User: How can a binder cover exposed leucine and isoleucine side chains while also satisfying the polar and charged groups around them? That is the problem at this largely helical site on a protein adenylyltransferase.

The target sequence is: MQTADEVKAILKQYRDELEQQFKVKSIAIFGSYVRGQQREESDVDLLVEFSSPVSLLHIISLENHLTDLLGVQVDVILRRSIRQELRRAILGEAIPL

The starting nanobody is: DVQLVESGGGLVQPGGSLRLSCAASGFTSPPDDEGWFRQAPGKEREFIGSIELRYGNLFYAVSEKGRFTISRDNSKNTLYLQMNSLRPEDTAVYYCAALRVDRRGNKKIYWGQGTLVTVSS

Structure prediction before any mutation:
Amino acid sequence: MQTADEVKAILKQYRDELEQQFKVKSIAIFGSYVRGQQREESDVDLLVEFSSPVSLLHIISLENHLTDLLGVQVDVILRRSIRQELRRAILGEAIPL
Amino acid sequence: DVQLVESGGGLVQPGGSLRLSCAASGFTSPPDDEGWFRQAPGKEREFIGSIELRYGNLFYAVSEKGRFTISRDNSKNTLYLQMNSLRPEDTAVYYCAALRVDRRGNKKIYWGQGTLVTVSS
Repeated sequence: MQTADEVKAILKQYRDELEQQFKVKSIAIFGSYVRGQQREESDVDLLVEFSSPVSLLHIISLENHLTDLLGVQVDVILRRSIRQELRRAILGEAIPL
Repeated sequence: DVQLVESGGGLVQPGGSLRLSCAASGFTSPPDDEGWFRQAPGKEREFIGSIELRYGNLFYAVSEKGRFTISRDNSKNTLYLQMNSLRPEDTAVYYCAALRVDRRGNKKIYWGQGTLVTVSS
């Protein structure tokens, strides 16, 4: 079972690809991985900003790519799309790459 | 039931063109996005581009360098992919996709069966 530090290390290896192929401007880890509460079935939660507008299908393609790289399901959340009731908690715990 | 049916694939020479179609049926209300993906042998499914149906905005993958154009005929519920200047590396199964997001934010992707494009001399 991967830790947040291990996920961070892998994502850093692919930083240029994420920027160049997927328009990723910034990326941060949050959720159970950051709190050390992840289980084998837990998604890796990533907070993402894009350098230009993207469609929902683009976001899904990024999720699929990262799921393949990490070997665990990835859920990509847009920084602008965080639900208001969760915003303080997510932004307070997120660890940027 | 929702159906997406791709057509227009086939064998084409390098430098040639093809137009793929994706006929959509069975949606009770329009999906949020429709788009094209492809999968070459031994590779993961790759995003090509999409259209947001509400506003008509087009989005293309960075790797697509202006050779592909997405359009839609709303009267026929048909999505198109115009592919020009085809190269052997464009050989893949091309898939149409539609995305619906429900009120709770749950995403559902509908996929077609795919249409094979082979670019070879």

Advisor: It has to shield the greasy surface from water without leaving buried polar groups unpaired. Here target Leu56, Leu57 and Ile60 lie between a loop carrying Pro53, Val54 and Ser55 and a polar stretch with Glu63, His65 and Asp68. Numbering is sequential along each chain and follows no antibody scheme. All structures and binding outcomes here are computed predictions, not measurements. Each step mutates the best design so far, called the template.

User: Could G35M+F59S give the binder a tighter hold on the target?

Advisor: No, the predicted hold is far looser. In the template, binder Gly35 grazes target Leu57, and binder Phe59 covers target Pro53, Val54 and Ser55. The variant cannot be placed reliably, so crowding by methionine and loss of the aromatic cover are only possible causes.

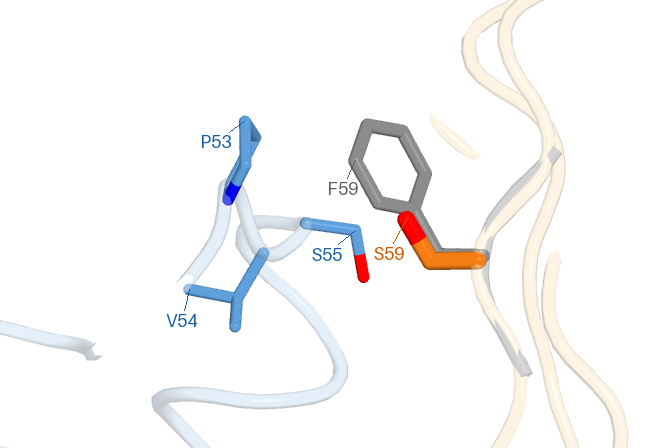
F59S overlaid on the template's pose by target Pro53, Val54 and Ser55, with the old side chain gray, the new one orange and target residues blue. The close-ups each come from a single predicted structure, whose polar contacts are dashed; the discussion ignores those that don't recur across predictions.

User: Identify the impact of K107R+I109L on predicted binding strength.

Advisor: Predicted strength increases, and this variant becomes the template. In CDR3, Arg107 keeps lysine's salt bridge to target Glu63 and also rests against target Ile60. Binder Ile109 sat against Ile60, whereas Leu109 only brushes it and target Leu57. Arginine's broader end may help, but neither mutation is tested alone.

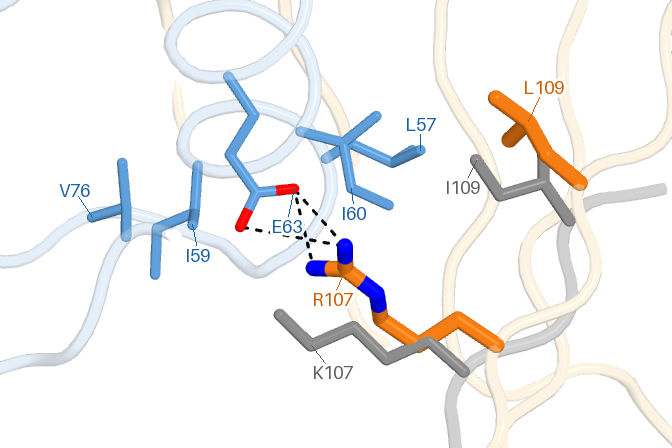
K107R+I109L near target Leu57, Ile60 and Glu63.

User: Is D33L+R107K expected to bind worse than the template?

Advisor: Yes, it is predicted to be far worse. The template's Asp33, in CDR1, lies against target Leu57, and its Arg107 meets target Ile60 and Glu63. No trustworthy pose emerges for the variant, though losing the carboxylate, the arginine or both could account for the drop.

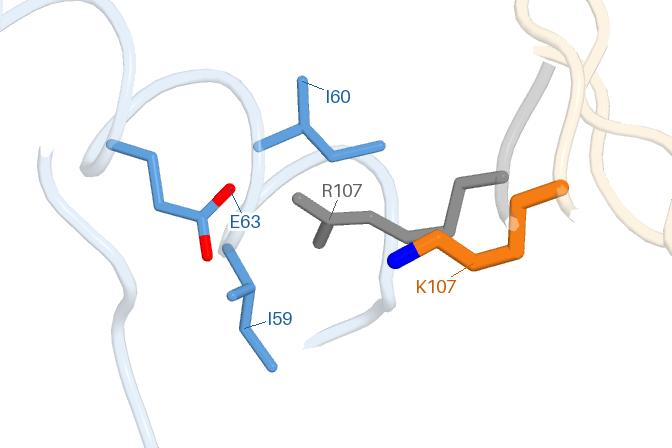
R107K superimposed on the template's pose, beside target Ile60 and Glu63.

User: Could G35W+S50W+L99W tighten the hold?

Advisor: No, the modelled hold is much looser. Binder Gly35, Ser50 and Leu99 all border target Leu57, and Ser50 hydrogen-bonds to target Ser55. The variant's placement is uncertain, but three tryptophans probably overfill this space.

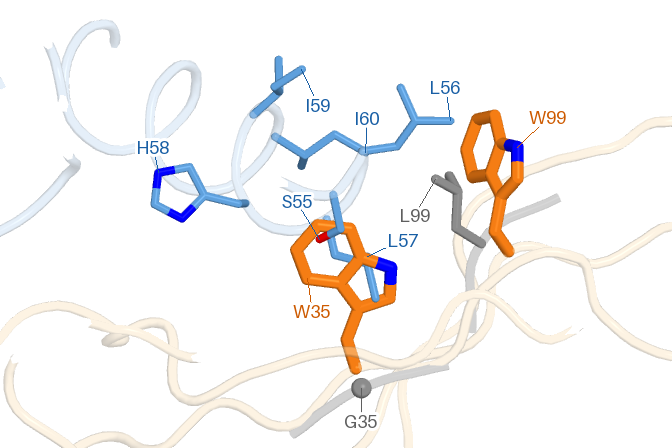
G35W+L99W overlaid on the template's pose, around target Leu56, Leu57 and Ile60.

User: What does S29T+D32N+D33E do to predicted binding strength?

Advisor: Predicted strength increases greatly, making this the template. Binder Asp33 bonded to the target backbone in the starting design, but only rested on target Leu57 in the outgoing template. Glu33 keeps that contact and hydrogen-bonds to target Ser55 and the backbone of Leu56 and Leu57, while binder Ser50 comes off Leu57.

The longer side chain plausibly brings its carboxylate to the free backbone NH groups where the helix begins. Binder positions 29 and 32 make no lasting contact before or after, so Glu33 is the likeliest contributor, though it is not isolated.

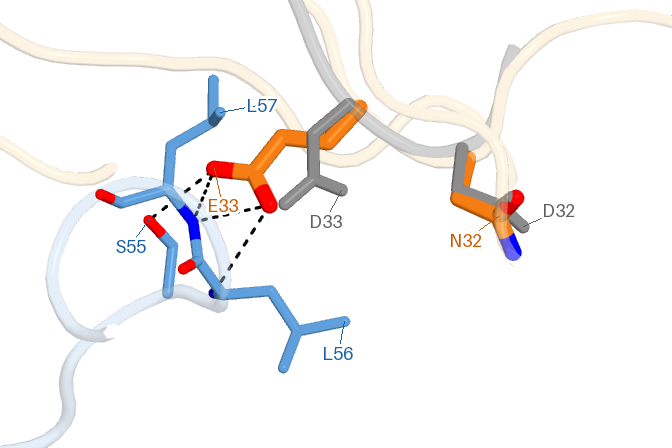
D32N+D33E with target Ser55, Leu56 and Leu57.

User: Is L99F+R107K+L109M a worse binder in the predictions?

Advisor: Yes, its computed binding is far worse. Binder Phe99 meets the same residues as leucine, and Met109 presses more firmly on target Leu57 and Ile60, but binder Lys107 loses both Ile60 and the salt bridge to Glu63. Contacts with target Pro53 and Lys23 also disappear, suggesting that the changes unsettle the wider fit.

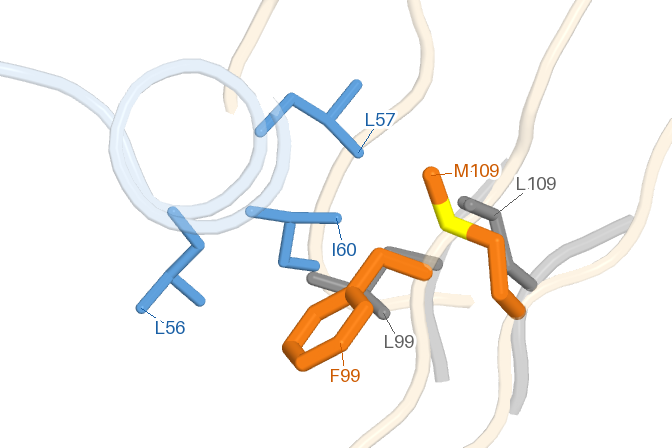
L99F+L109M beside target Leu56, Leu57 and Ile60.

User: Could R100I+D102G+L109V give a firmer grip?

Advisor: No, the predicted grip stays similar, and the template stands. Binder positions 100 and 102 have no stable target contact in either version. Val109 skims target Leu57 and Ile60 as leucine does, so a smaller side chain seems tolerated there.

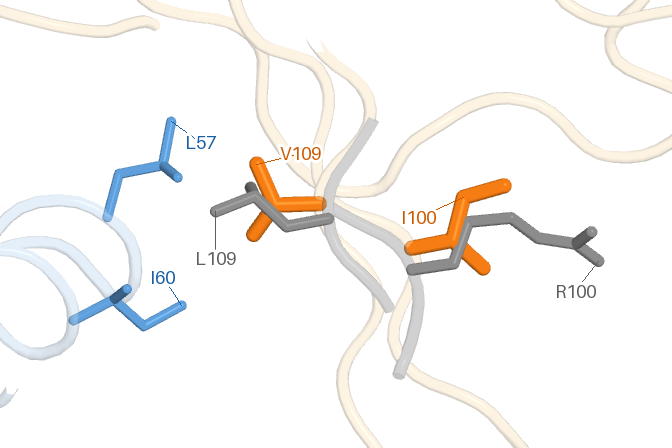
R100I+L109V with target Leu57 and Ile60.

User: How does E33D+E34Y+F59V affect modelled binding strength?

Advisor: Modelled strength decreases sharply. Binder Asp33 still touches target Leu57 but loses glutamate's hydrogen bonds, which suggests that charge without reach is insufficient. Binder Val59 keeps target Val54 and Ser55 but gives up Pro53, another possible cost. Binder position 34 grazes Leu57 either way.

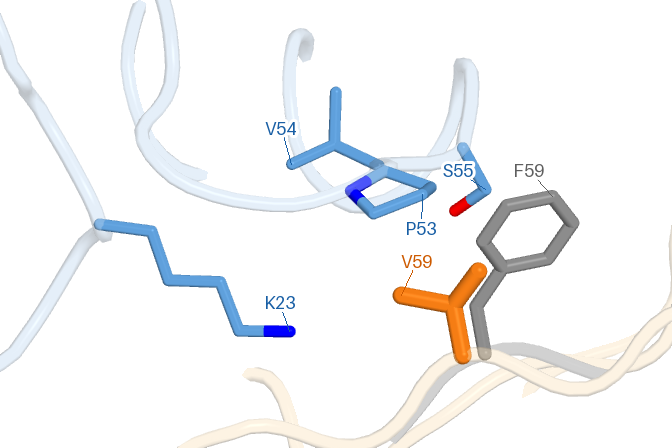
F59V beside target Lys23, Pro53, Val54 and Ser55.

User: Is E33Q+L99S+V101F expected to be worse than the template?

Advisor: Yes, it is predicted to bind worse, and in a different pose. Binder Gln33 lies against target Leu56 without the former hydrogen bonds, and binder Ser99 retains only Ile60 among leucine's partners. Binder position 101 trades a faint touch on Leu56 for contact with target Gln73, apparently too little to compensate.

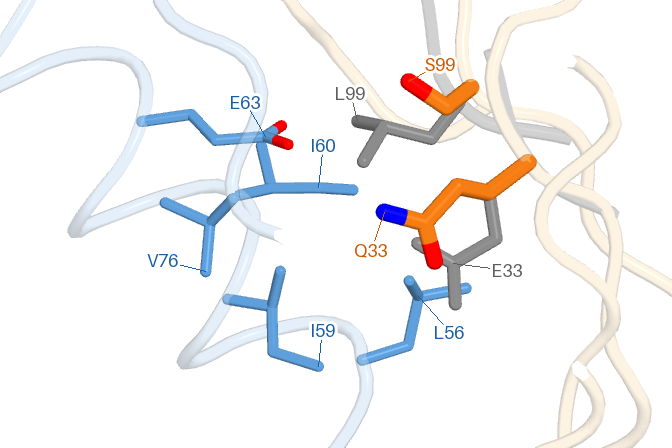
E33Q+L99S near target Leu56, Ile59 and Ile60, with the template overlaid on the new pose.

User: Could S50N+L109W make the binder hold on more tightly?

Advisor: No, the computed hold is far looser. Binder Asn50 keeps serine's bond to target Ser55 and adds contact with target Leu57, while binder Trp109 sits more fully on Leu57 and Ile60. However, binder Glu33 loses its own bond to Ser55, so the added bulk may disturb the polar network.

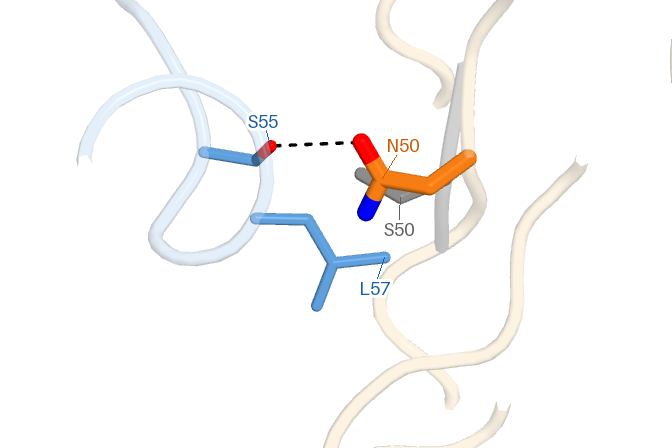
S50N with target Ser55 and Leu57.

User: Identify the predicted effect of F59I+L99F on binding strength.

Advisor: Predicted strength falls steeply. The template's Phe59 spans the target loop from Pro53 to Ser55, and its Leu99 nestles among target Leu56, Leu57 and Ile60. The variant has no dependable pose, but both replacements are hydrophobic, so shape probably matters at one or both positions.

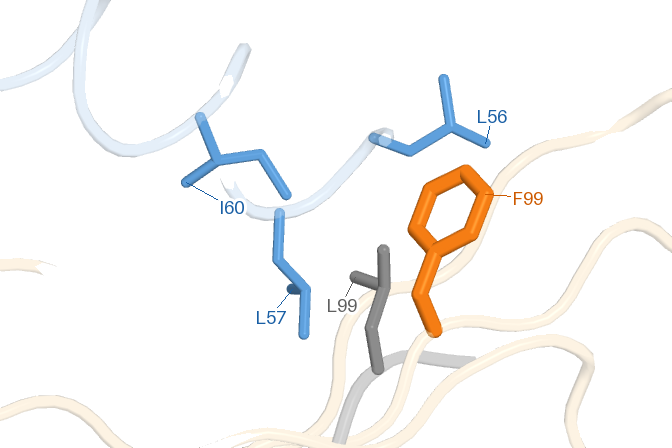
L99F near target Leu56, Leu57 and Ile60.

User: Does R104G+K108R bind worse in the predictions?

Advisor: No, predicted binding is about equivalent, and the template is kept. Neither CDR3 position engages the target steadily before or after mutation, which probably explains the indifference.

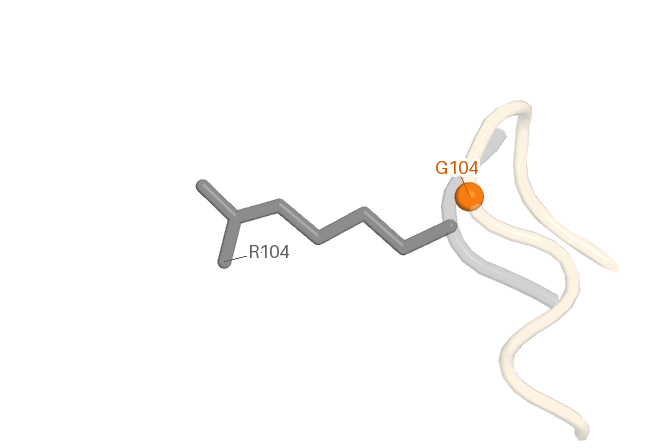
R104G, with no target residue close enough to draw.

User: Could D102G+N106E strengthen the hold?

Advisor: No, the expected hold is similar, so neither mutation is carried forward. One acidic side chain leaves CDR3 and another arrives, but neither position has a persistent target partner in either design.

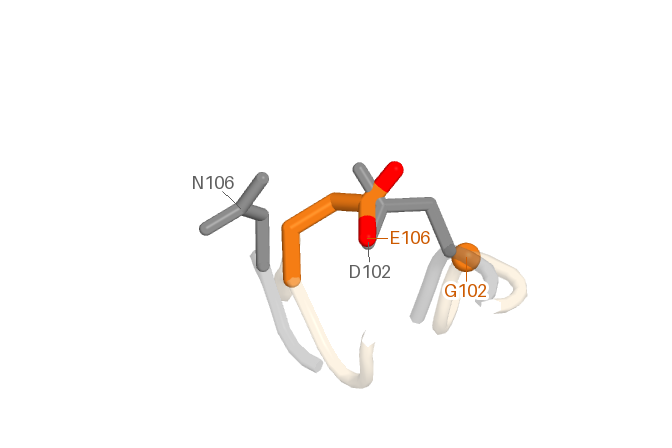
D102G+N106E, with no target residue near enough to show.

User: What is the computed impact of S50I+L99V?

Advisor: Computed binding strength decreases greatly. Isoleucine cannot reproduce binder Ser50's hydrogen bond to target Ser55, and valine may fall short of the hydrophobic patch that binder Leu99 covers. Both explanations are inferences, since the variant lacks a reliable pose.

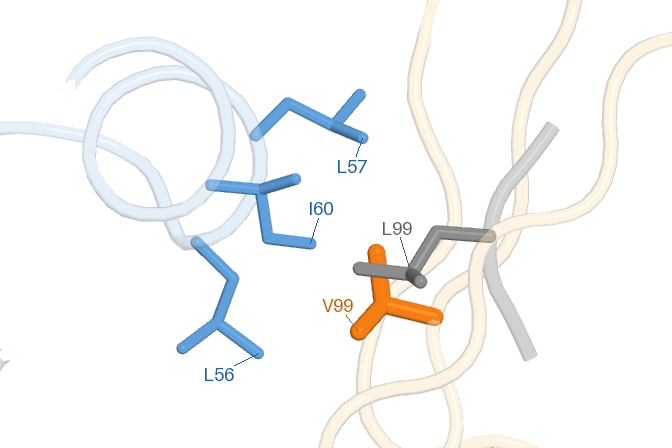
L99V with target Leu56, Leu57 and Ile60.

User: Is E33V+R107Y predicted to be worse at binding?

Advisor: Yes, the prediction is far worse. The mutations remove the binder carboxylate that bonds to target Ser55 and the adjoining backbone, along with the positive charge paired with target Glu63. Either loss could matter, and the new contacts cannot be assigned with confidence.

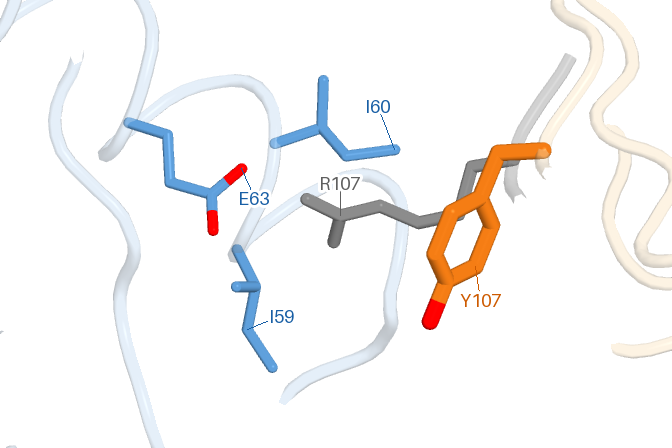
R107Y laid over the template's pose, near target Ile59, Ile60 and Glu63.

User: Could G35A+S50N give a tighter hold?

Advisor: No, a much looser hold is predicted. Binder Ala35, like glycine, only grazes target Leu57. Binder Asn50 again keeps the bond to target Ser55 and adds contact with Leu57, while binder Glu33 gains contact with target Leu56 but loses its Ser55 bond. The repeated pattern casts suspicion on asparagine without clearing alanine.

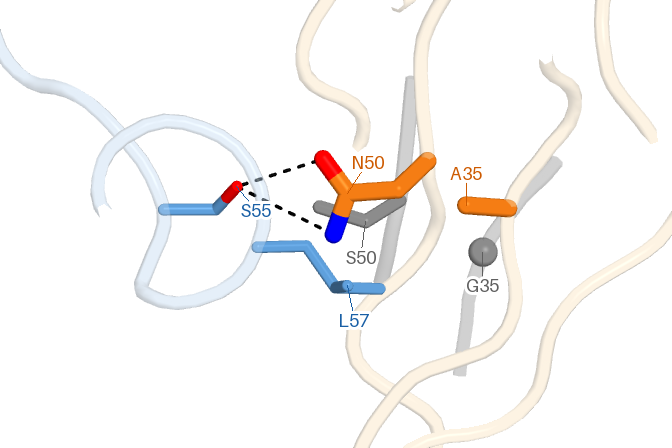
G35A+S50N beside target Ser55 and Leu57.

User: How does E33Q+L109M change predicted binding strength?

Advisor: Predicted strength drops a long way, and the pose shifts. Binder Gln33 exchanges glutamate's bonds for one to the backbone of target Val54, and lies against target Leu56 and Ile59. Binder Met109 settles on Leu56 and Ile60, while binder Phe47 loses target Ser61. A neutral amide seems a poor substitute for the carboxylate, though methionine may contribute.

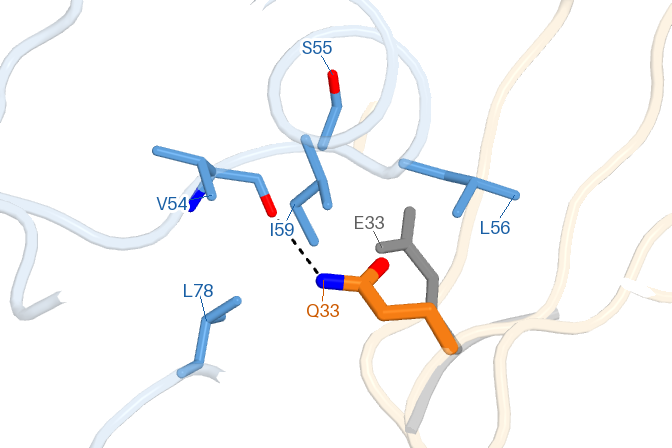
E33Q near target Val54, Leu56 and Ile59, with the template superimposed on the new pose.

User: Is E33M+F59V modelled as a worse binder than the template?

Advisor: Yes, modelled binding is far worse. Methionine cannot supply binder Glu33's hydrogen bonds, and valine offers the target loop less surface than binder Phe59. With no credible pose for the variant, these remain likely explanations only.

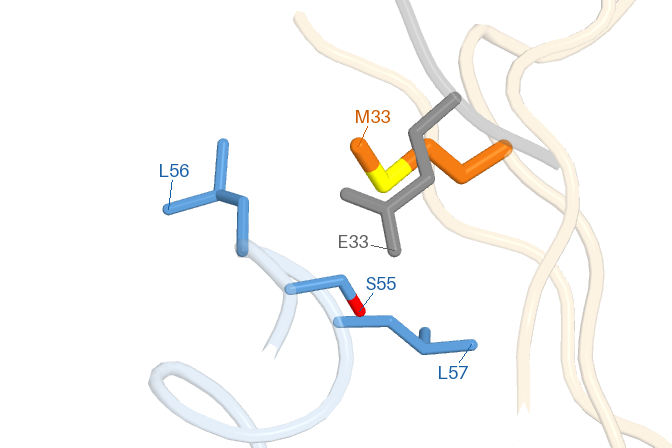
E33M with target Ser55, Leu56 and Leu57.

User: Which design ranks best overall?

Advisor: It is the one carrying S29T+D32N+D33E+K107R+I109L. It is predicted to bind far better than the start, with moderate confidence in its interface.

Its sequence is: DVQLVESGGGLVQPGGSLRLSCAASGFTTPPNEEGWFRQAPGKEREFIGSIELRYGNLFYAVSEKGRFTISRDNSKNTLYLQMNSLRPEDTAVYYCAALRVDRRGNRKLYWGQGTLVTVSS

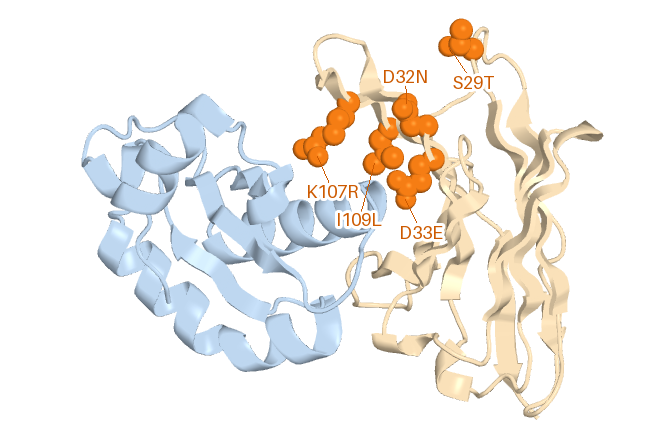
The whole final complex, with the target pale blue, the binder pale orange and side chains that differ from the start as orange spheres.

User: What does this target want from a binder?

Advisor: The predictions favor a closely fitted hydrophobic center with polar anchors on either side. At the center, binder Leu99 covers target Leu56, Leu57 and Ile60, helped at Leu57 by framework Phe37 and Phe47, which no step varies. Binder Phe59 lays a broad aromatic surface on the neighboring target loop.

On one side, the favored anchor is glutamate at binder position 33, reaching target Ser55 and the backbone of Leu56 and Leu57, with a small serine at binder position 50 sharing Ser55. On the other, binder Arg107 pairs with target Glu63 and leans on Ile60. Leucine or valine suits binder position 109, and the substitutions tried at CDR3 positions 100, 102, 104, 106 and 108 make little predicted difference.

Because the mutations come in groups, individual costs are inferred. Still, the predictions argue against shortening or neutralizing the binder's Glu33, enlarging its Gly35 or Ser50, putting methionine or tryptophan at its position 109, or replacing its Phe59, Leu99 or Arg107.